Mutating an antibody Fv against OsmC

The target is osmotically inducible protein OsmC from Eubacteriales: MNSNLTVTADLINDKVRFSGTSRDNHEVIIDSIDGDGYTPLEIFLMSLATCSGMTLALLLRRMNKEVAELKVVASGERRTTPPSYFKSIHLIFELTSKDLQASEIEETIKLMEESMCPVWNMVKNNVDISSEYRITNSSL

The starting Fv, with heavy (HC) and light (LC) chains each numbered sequentially: VH: EVQLVQSGAEVKKPGSSVKVSCKASGYTSGFIVDHWVRQAPGQGLEWIGEIVPRFDLTKYNQKFKDRATLTVDKSTSTAYMELSSLRSEDTAVYYCARKIILDPETLEVVWGQGTLVTVSS VL: DIQMTQSPSSVSASVGDRVTITCKASQSVGNELAWYQQKPGKSPKLLIYKEFGLASGVPSRFSDSGSGTDFTLTISSLQPEDFATYFCQQEYKGTWTFGGGTKVEIK

This is the structural model for those sequences.
């Protein structure tokens, strides 16, 4: 396992627009809220949403549960005083599945929070994270 | 570090049953699947089945479905494999193997030392 | 059941040789394949779990390639400790099937 990760962020205009890159070919544009790109806080929310989503998808596949659709919505509430970081984040896991039971998704999410999701574990002691799930039965 | 210690060798008569234990020790977190595999003398590896203790899920190789039973005692961190209606061709070394997914990028597989089961009249 | 056909069944090689072992699955297993090493009288040892890469403590001379039905384990420069039997193992849809093994012997 390679334990070291490196990203590069390059300023690409005369204000605050950055090009973030990793491993030669992955680029994301990051900018202020009024600019043309994601804000840093949006990238952070996407990191949590995708880390938890990838972990959930991996575990469900390992349990031989088929997931036709998986959507993760991460919503953050910021402090009203500077620094205006997220005081809380709420995750919604929306799934379409023919054979996934509520107890299985609940236990999987618990395992993700306990240890399996690295981004969740990096921040859970500093940000109040809550979650919910919504399962649509695809066998209808 | 997870370690798996299996019960000792057994000699059994045809028609009887055997129950092999596999005790886990050390730190264990993540998504755990306990597998059972056997290896007859001079032969390859044959999967018997798996148990996912946290979710109470089992899956068996169809060949063993009617004879094998996998259980876990969570309070002692011990997995068990019971094989009934033993025959001479069931003579093998029986292994437990614990697959641990620690996070989306990290996986470990730990094997017990093996348990020789000899079936002879 | 998904059958794993492993070849060759044995290979005689010298220290320093490049050794290539192949496995063919009877149907696609995607990337759900692993490689194990087993020495006489010992438990199998994981070398590579394709979706996760090289197992901890395994030397970089071991590598794998392929996907779907055709998979290859390569030992780039054989070392004395590499004389063993090697198995592939698939895990598609939660079942395990092993290849028949390849015995790597000293020439």
């Amino acid at each position: 396992m390679n334990s070291n990760l490196t990203v590069t962020a390059d300023l690409i205009n005369d204000k605050v627009r950055f090009s973030g890159t990793s491993r030669d070919n992955h680029e994301v544009i990051i900018d202020s809220i009024d600019g043309d790109g994601y804000t840093p806080l949006e990238i952070f929310l996407m990191s949590l949403a995708t880390c938890s989503g990838m972990t959930l998808a991996l575990l469900l596949r390992r349990m031989n549960k088929e997931v036709a659709e998986l959507k993760v919505v991460a919503s953050g509430e910021r402090r009203t005083t500077p620094p205006s970081y997220f005081k809380s984040i709420h995750l919604i896991f929306e799934l379409t599945s023919k054979d996934l039971q509520a107890s299985e998704i609940e236990e999987t999410i618990k395992l993700m929070e306990e240890s399996m999701c690295p981004v969740w574990n990096m921040v859970k002691n500093n940000v109040d994270i809550s979650s919910e799930y919504r399962i649509t039965n695809s066998s209808l | 570090e997870v370690q798996l210690v299996q019960s000792g060798a057994e000699v059994k008569k045809p028609g009887s049953s055997v129950k092999v234990s596999c005790k886990a020790s050390g730190y264990t977190s993540g998504f755990i699947v306990d597998h059972w595999v056997r290896q007859a003398p001079g032969q390859g590896l044959e999967w018997i089945g798996e148990i996912v203790p946290r979710f109470d899920l089992t899956k068996y190789n169809q060949k063993f479905k009617d004879r094998a039973t996998l259980t876990v005692d969570k309070s002692t961190s011990t997995a068990y494999m019971e094989l009934s209606s033993l025959r001479s061709e069931d003579t093998a070394v029986y292994y437990c193997a614990r697959k641990i997914i620690l996070d989306p990028e990290t996986l470990e597989v730990v094997w017990g030392q093996g348990t020789l089961v000899t079936v002879s009249s | 059941d998904i059958q794993m056909t492993q070849s060759p069944s044995s290979v005689s090689a010298s220290v320093g040789d490049r050794v290539t072992i192949t496995c063919k699955a009877s149907q696609s297993v995607g990337n759900e394949l692993a490689w194990y090493q087993q020495k006489p009288g010992k438990s199998p040892k994981l070398l590579i779990y394709k979706e996760f890469g090289l197992a901890s403590g395994v030397p970089s001379r071991f590598s794998d390639s392929g996907s779907g039905t055709d998979f290859t384990l390569t030992i780039s420069s054989l070392q004395p400790e590499d004389f063993a039997t090697y198995f592939c193992q698939q895990e598609y849809k939660g079942t395990w099937t092993f290849g028949g093994g390849t015995k790597v012997e000293i020439k």

All structures and binding changes described here are computed predictions, not measurements.

The first design, HC D103Y/P104F, is predicted to destabilize the complex. In CDR-H3, Y103 keeps the aspartate's contact with target P118, while F104 leaves P118, stays on T55 and reaches C51, M54 and L58. Meanwhile, LC E32 and E51 lose their salt bridges to target R61, and LC F52 leaves target L58. Those losses may outweigh the new packing, and the starting Fv remains the parent.

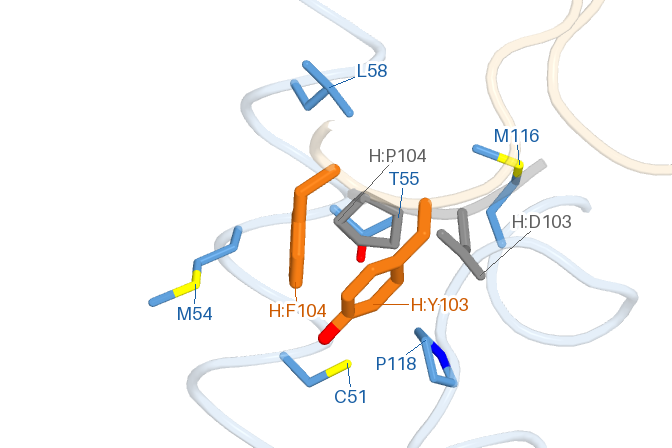
HC D103Y/P104F near target C51, M54, T55 and P118, with old side chains gray, new ones orange and target residues blue. Throughout, dashed lines are the polar contacts of just the one model drawn; the discussion ignores those that don't recur across predictions.

HC K99M, also in CDR-H3, is expected to enhance affinity. The lysine holds a positive charge near target R62, whereas neutral methionine just grazes it, so relief of repulsion is a likely explanation. HC E50 and K59 also pick up target N64, and HC L57 reaches target K65, though HC R54 loses its salt bridge to target E114. This design becomes the parent.

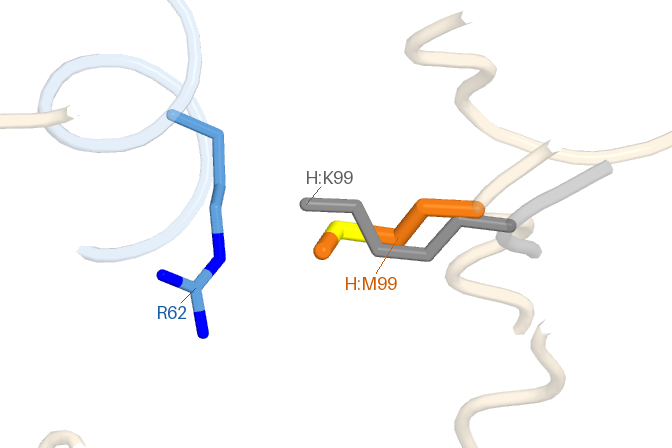
HC K99M beside target R62.

With HC F55E/L102Y, the result is a predicted loss. In CDR-H2, F55 lies against target M63, E104 and E107. Glutamate keeps only the M63 packing and brings a negative charge close to E107, probably a poor trade. At CDR-H3 position 102, tyrosine skims target S115 and M116 just as leucine does.

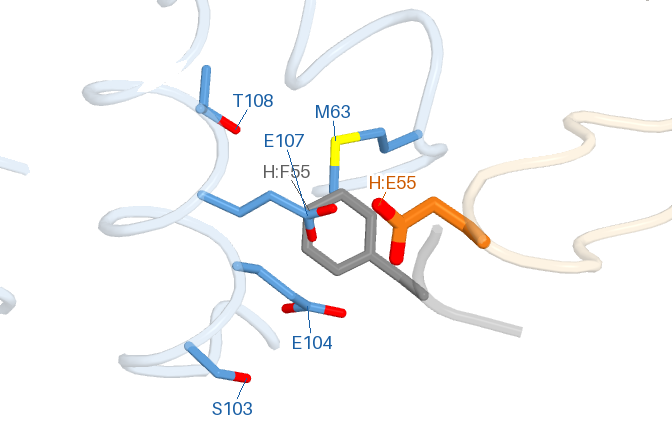
HC F55E among target M63, E104 and E107.

Pairing HC L57R with LC E51Q is expected to reduce affinity. In CDR-H2, arginine trades leucine's packing for a hydrogen bond to the target M63 backbone and a salt bridge to E104, but sits near positively charged K65. In CDR-L2, glutamine gives up the salt bridges to target R61 and R62. Either the repulsion or the lost pairing could be responsible.

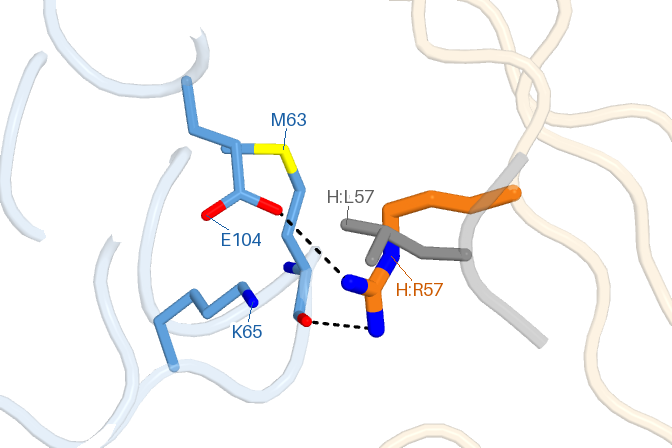
HC L57R with target M63, K65 and E104.

Next comes HC V52W with LC E51Y/K93Y, which is predicted to destabilize the complex. The CDR-H2 tryptophan rests against target R62 and M63, where valine hardly reaches, and CDR-L3 position 93 stays at the fringe of target N64. LC Y51 exchanges the salt bridges to target R61 and R62 for contact with L58, which LC F52 loses. Added aromatic surface seems not to make up for that charge pairing.

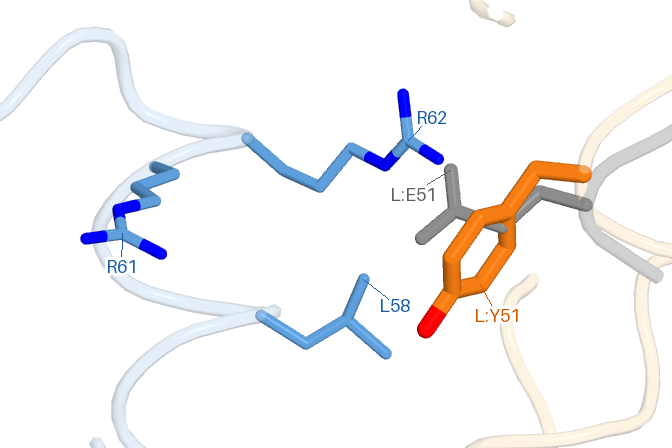
LC E51Y near target L58, R61 and R62.

HC M99L leaves predicted affinity essentially unchanged. Both side chains only brush target R62, which fits the idea that removing the lysine's charge matters more than the exact shape of its replacement. The parent keeps methionine.

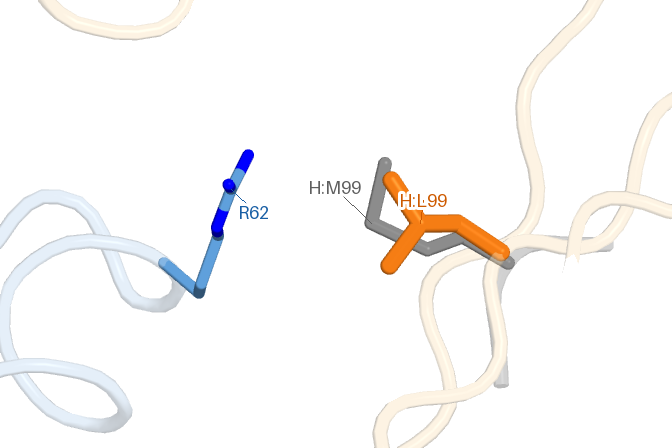
HC M99L beside target R62.

HC F55R/K59Q gives a predicted loss. R55 forms salt bridges with target E104 and E107 but gives up the ring's packing, including against M63. Also in CDR-H2, Q59 has little of the lysine's contact with target N64, and HC E50 loses its hydrogen bond there. Designs with either charge at HC 55 have now fallen short, suggesting a preference for nonpolar packing, although neither mutation is tested alone.

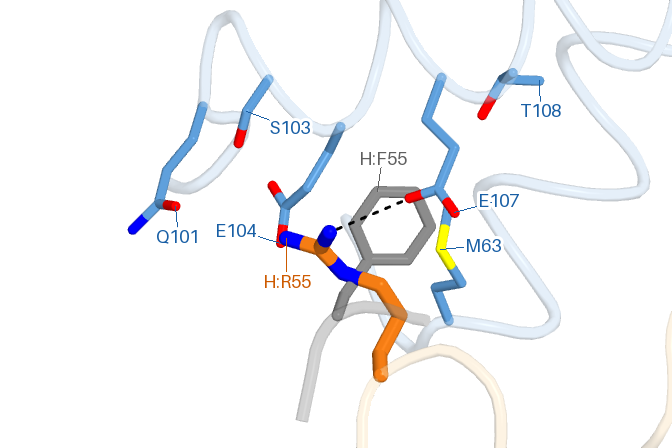
HC F55R among target M63, E104 and E107.

On its own, HC L57W is expected to reduce affinity. Tryptophan keeps leucine's contact with target M63 but swaps K65 for E104. HC F55 loses its own hold on target E104, and HC E50 and K59 let go of target N64. The large ring may be crowding its CDR-H2 neighbors.

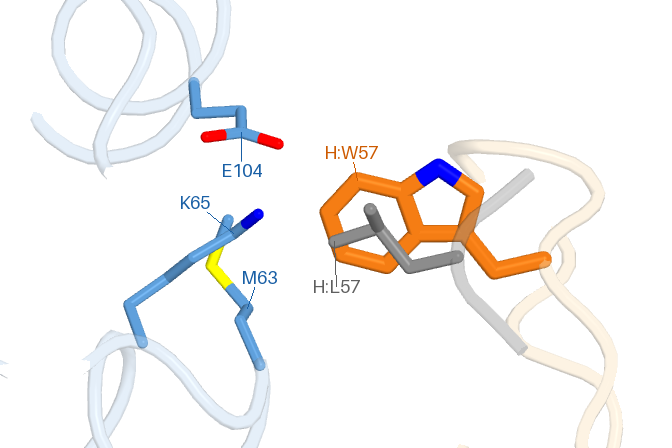
HC L57W with target M63, K65 and E104.

Combining HC V52D/M99E with LC E51Y is predicted to destabilize the complex. HC E99 gains a salt bridge to target R62, while HC D52, like the valine, scarcely meets the target. LC Y51 again trades its salt bridges for target L58, and HC L57 loses target M63 and K65. Each design replacing LC E51 has fared worse, which hints that this acid matters, though other mutations always accompany the change.

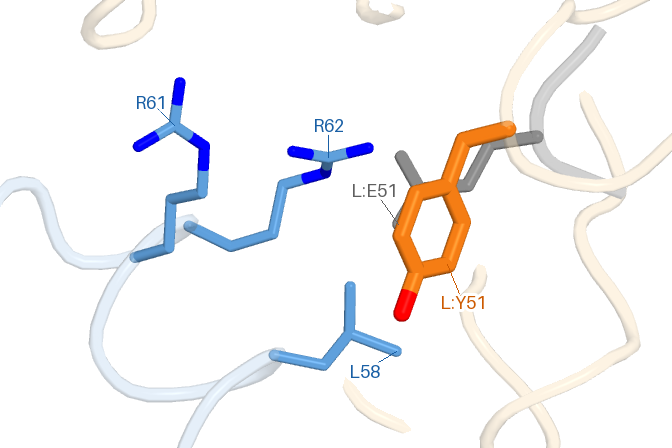
LC E51Y alongside target L58, R61 and R62.

For HC P104Q with LC Y49F, predicted binding holds about level. Glutamine retains proline's contact with target P118 but not T55, and the LC framework residue is marginal to target R62 with or without its hydroxyl. Neither mutation is kept.

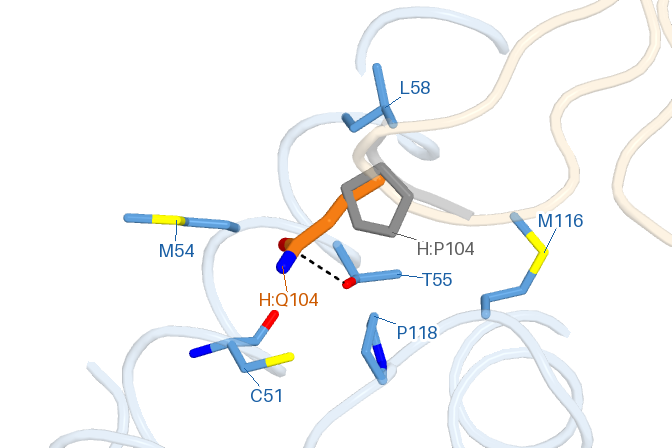
HC P104Q near target T55 and P118.

HC G30P/P104Y/L107A brings a predicted gain. In CDR-H1, proline settles against target L111 and M116, where glycine has no lasting contact. Y104 keeps target T55 and P118 and adds C51 and M54, while HC 107 stays off the interface. HC F55 also reaches target L111. Broader nonpolar coverage plausibly helps, but no single mutation can take the credit. Unlike the earlier design with HC F104, this one fits a ring here with the light chain's contacts intact. It becomes the parent.

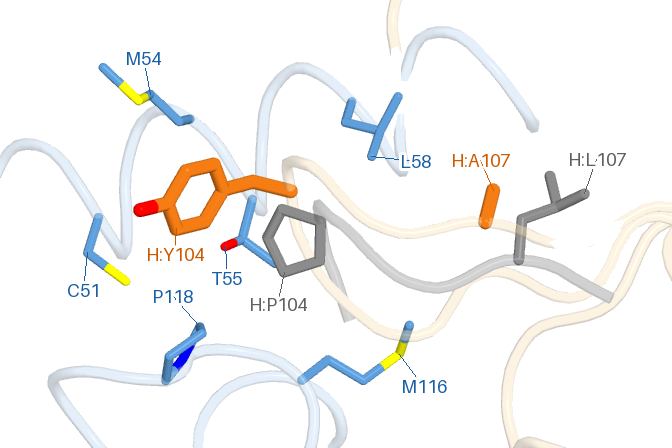
HC P104Y/L107A, shown with target C51, M54, T55 and P118.

LC K93E/T95S, in CDR-L3, makes no appreciable difference to expected affinity. Position 93 only skirts target N64 with either charge, and position 95 has no stable contact before or after. The parent stands.

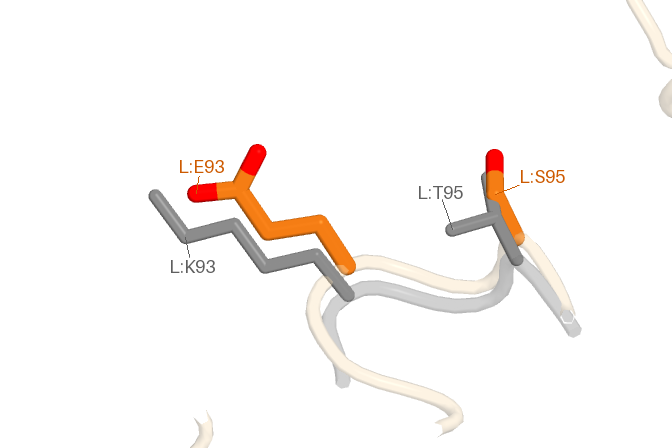
LC K93E/T95S, with no target residue close enough to draw.

LC T95S alone is also predicted to be neutral. Neither threonine nor serine engages the target, so the missing methyl group appears unimportant, and the mutation is set aside.

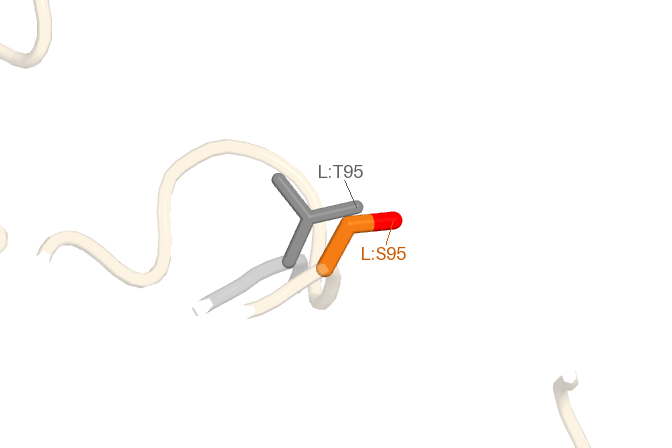
LC T95S, with no target residue within drawing range.

HC L102V/V109I, in CDR-H3, is predicted to stabilize the complex. Leucine at 102 grazes target S115 and M116, valine only M116, and position 109 makes no persistent contact either way. Elsewhere, HC R54 comes near the like charge of target K110. The contacts do not explain this gain, and both mutations are carried forward.

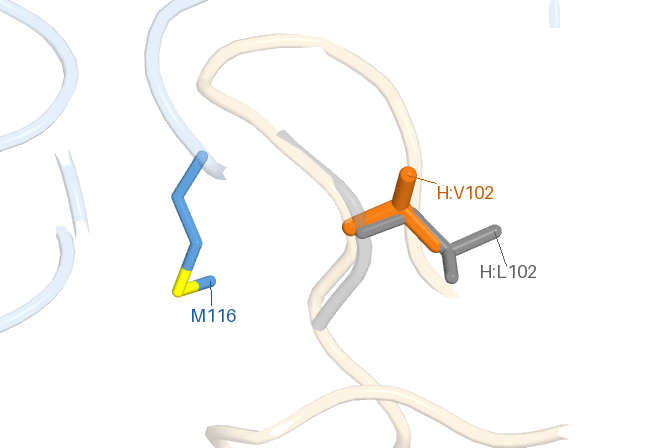
HC L102V beside target M116.

The best design overall carries HC G30P/K99M/L102V/P104Y/L107A/V109I, a large predicted gain over the start: VH: EVQLVQSGAEVKKPGSSVKVSCKASGYTSPFIVDHWVRQAPGQGLEWIGEIVPRFDLTKYNQKFKDRATLTVDKSTSTAYMELSSLRSEDTAVYYCARMIIVDYETAEIVWGQGTLVTVSS VL: DIQMTQSPSSVSASVGDRVTITCKASQSVGNELAWYQQKPGKSPKLLIYKEFGLASGVPSRFSDSGSGTDFTLTISSLQPEDFATYFCQQEYKGTWTFGGGTKVEIK

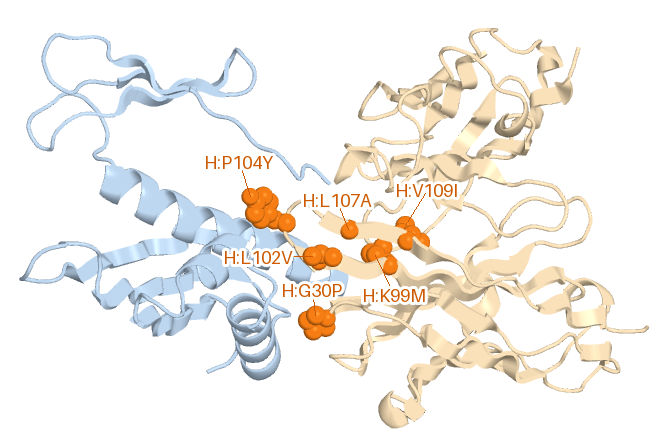
The final complex, with the target pale blue, the binder pale orange and side chains that differ from the start as orange spheres.

The predictions favor a binder that combines nonpolar packing with acids facing the target's arginines. LC E32 and E51 pair with target R61, and LC E91 with target R62, while nearby HC 99 does best uncharged, as methionine or leucine. HC P30, F31, F55, L57 and I101, together with LC F52, cover the hydrophobic surface formed by target L58, L59, M63, L111 and M116. Tyrosine at HC 104 extends that cover to target C51, M54 and P118. Polar support comes from HC E50 at target N64 and HC R54 at target E107.

The clearest things to avoid, by these predictions, are lysine at HC 99 and tryptophan at HC 57. Charging HC 55 or replacing LC E51 also looks unfavorable, on the evidence of combined mutations. Throughout, a new salt bridge or larger ring tends not to improve modelled binding when established contacts are given up for it.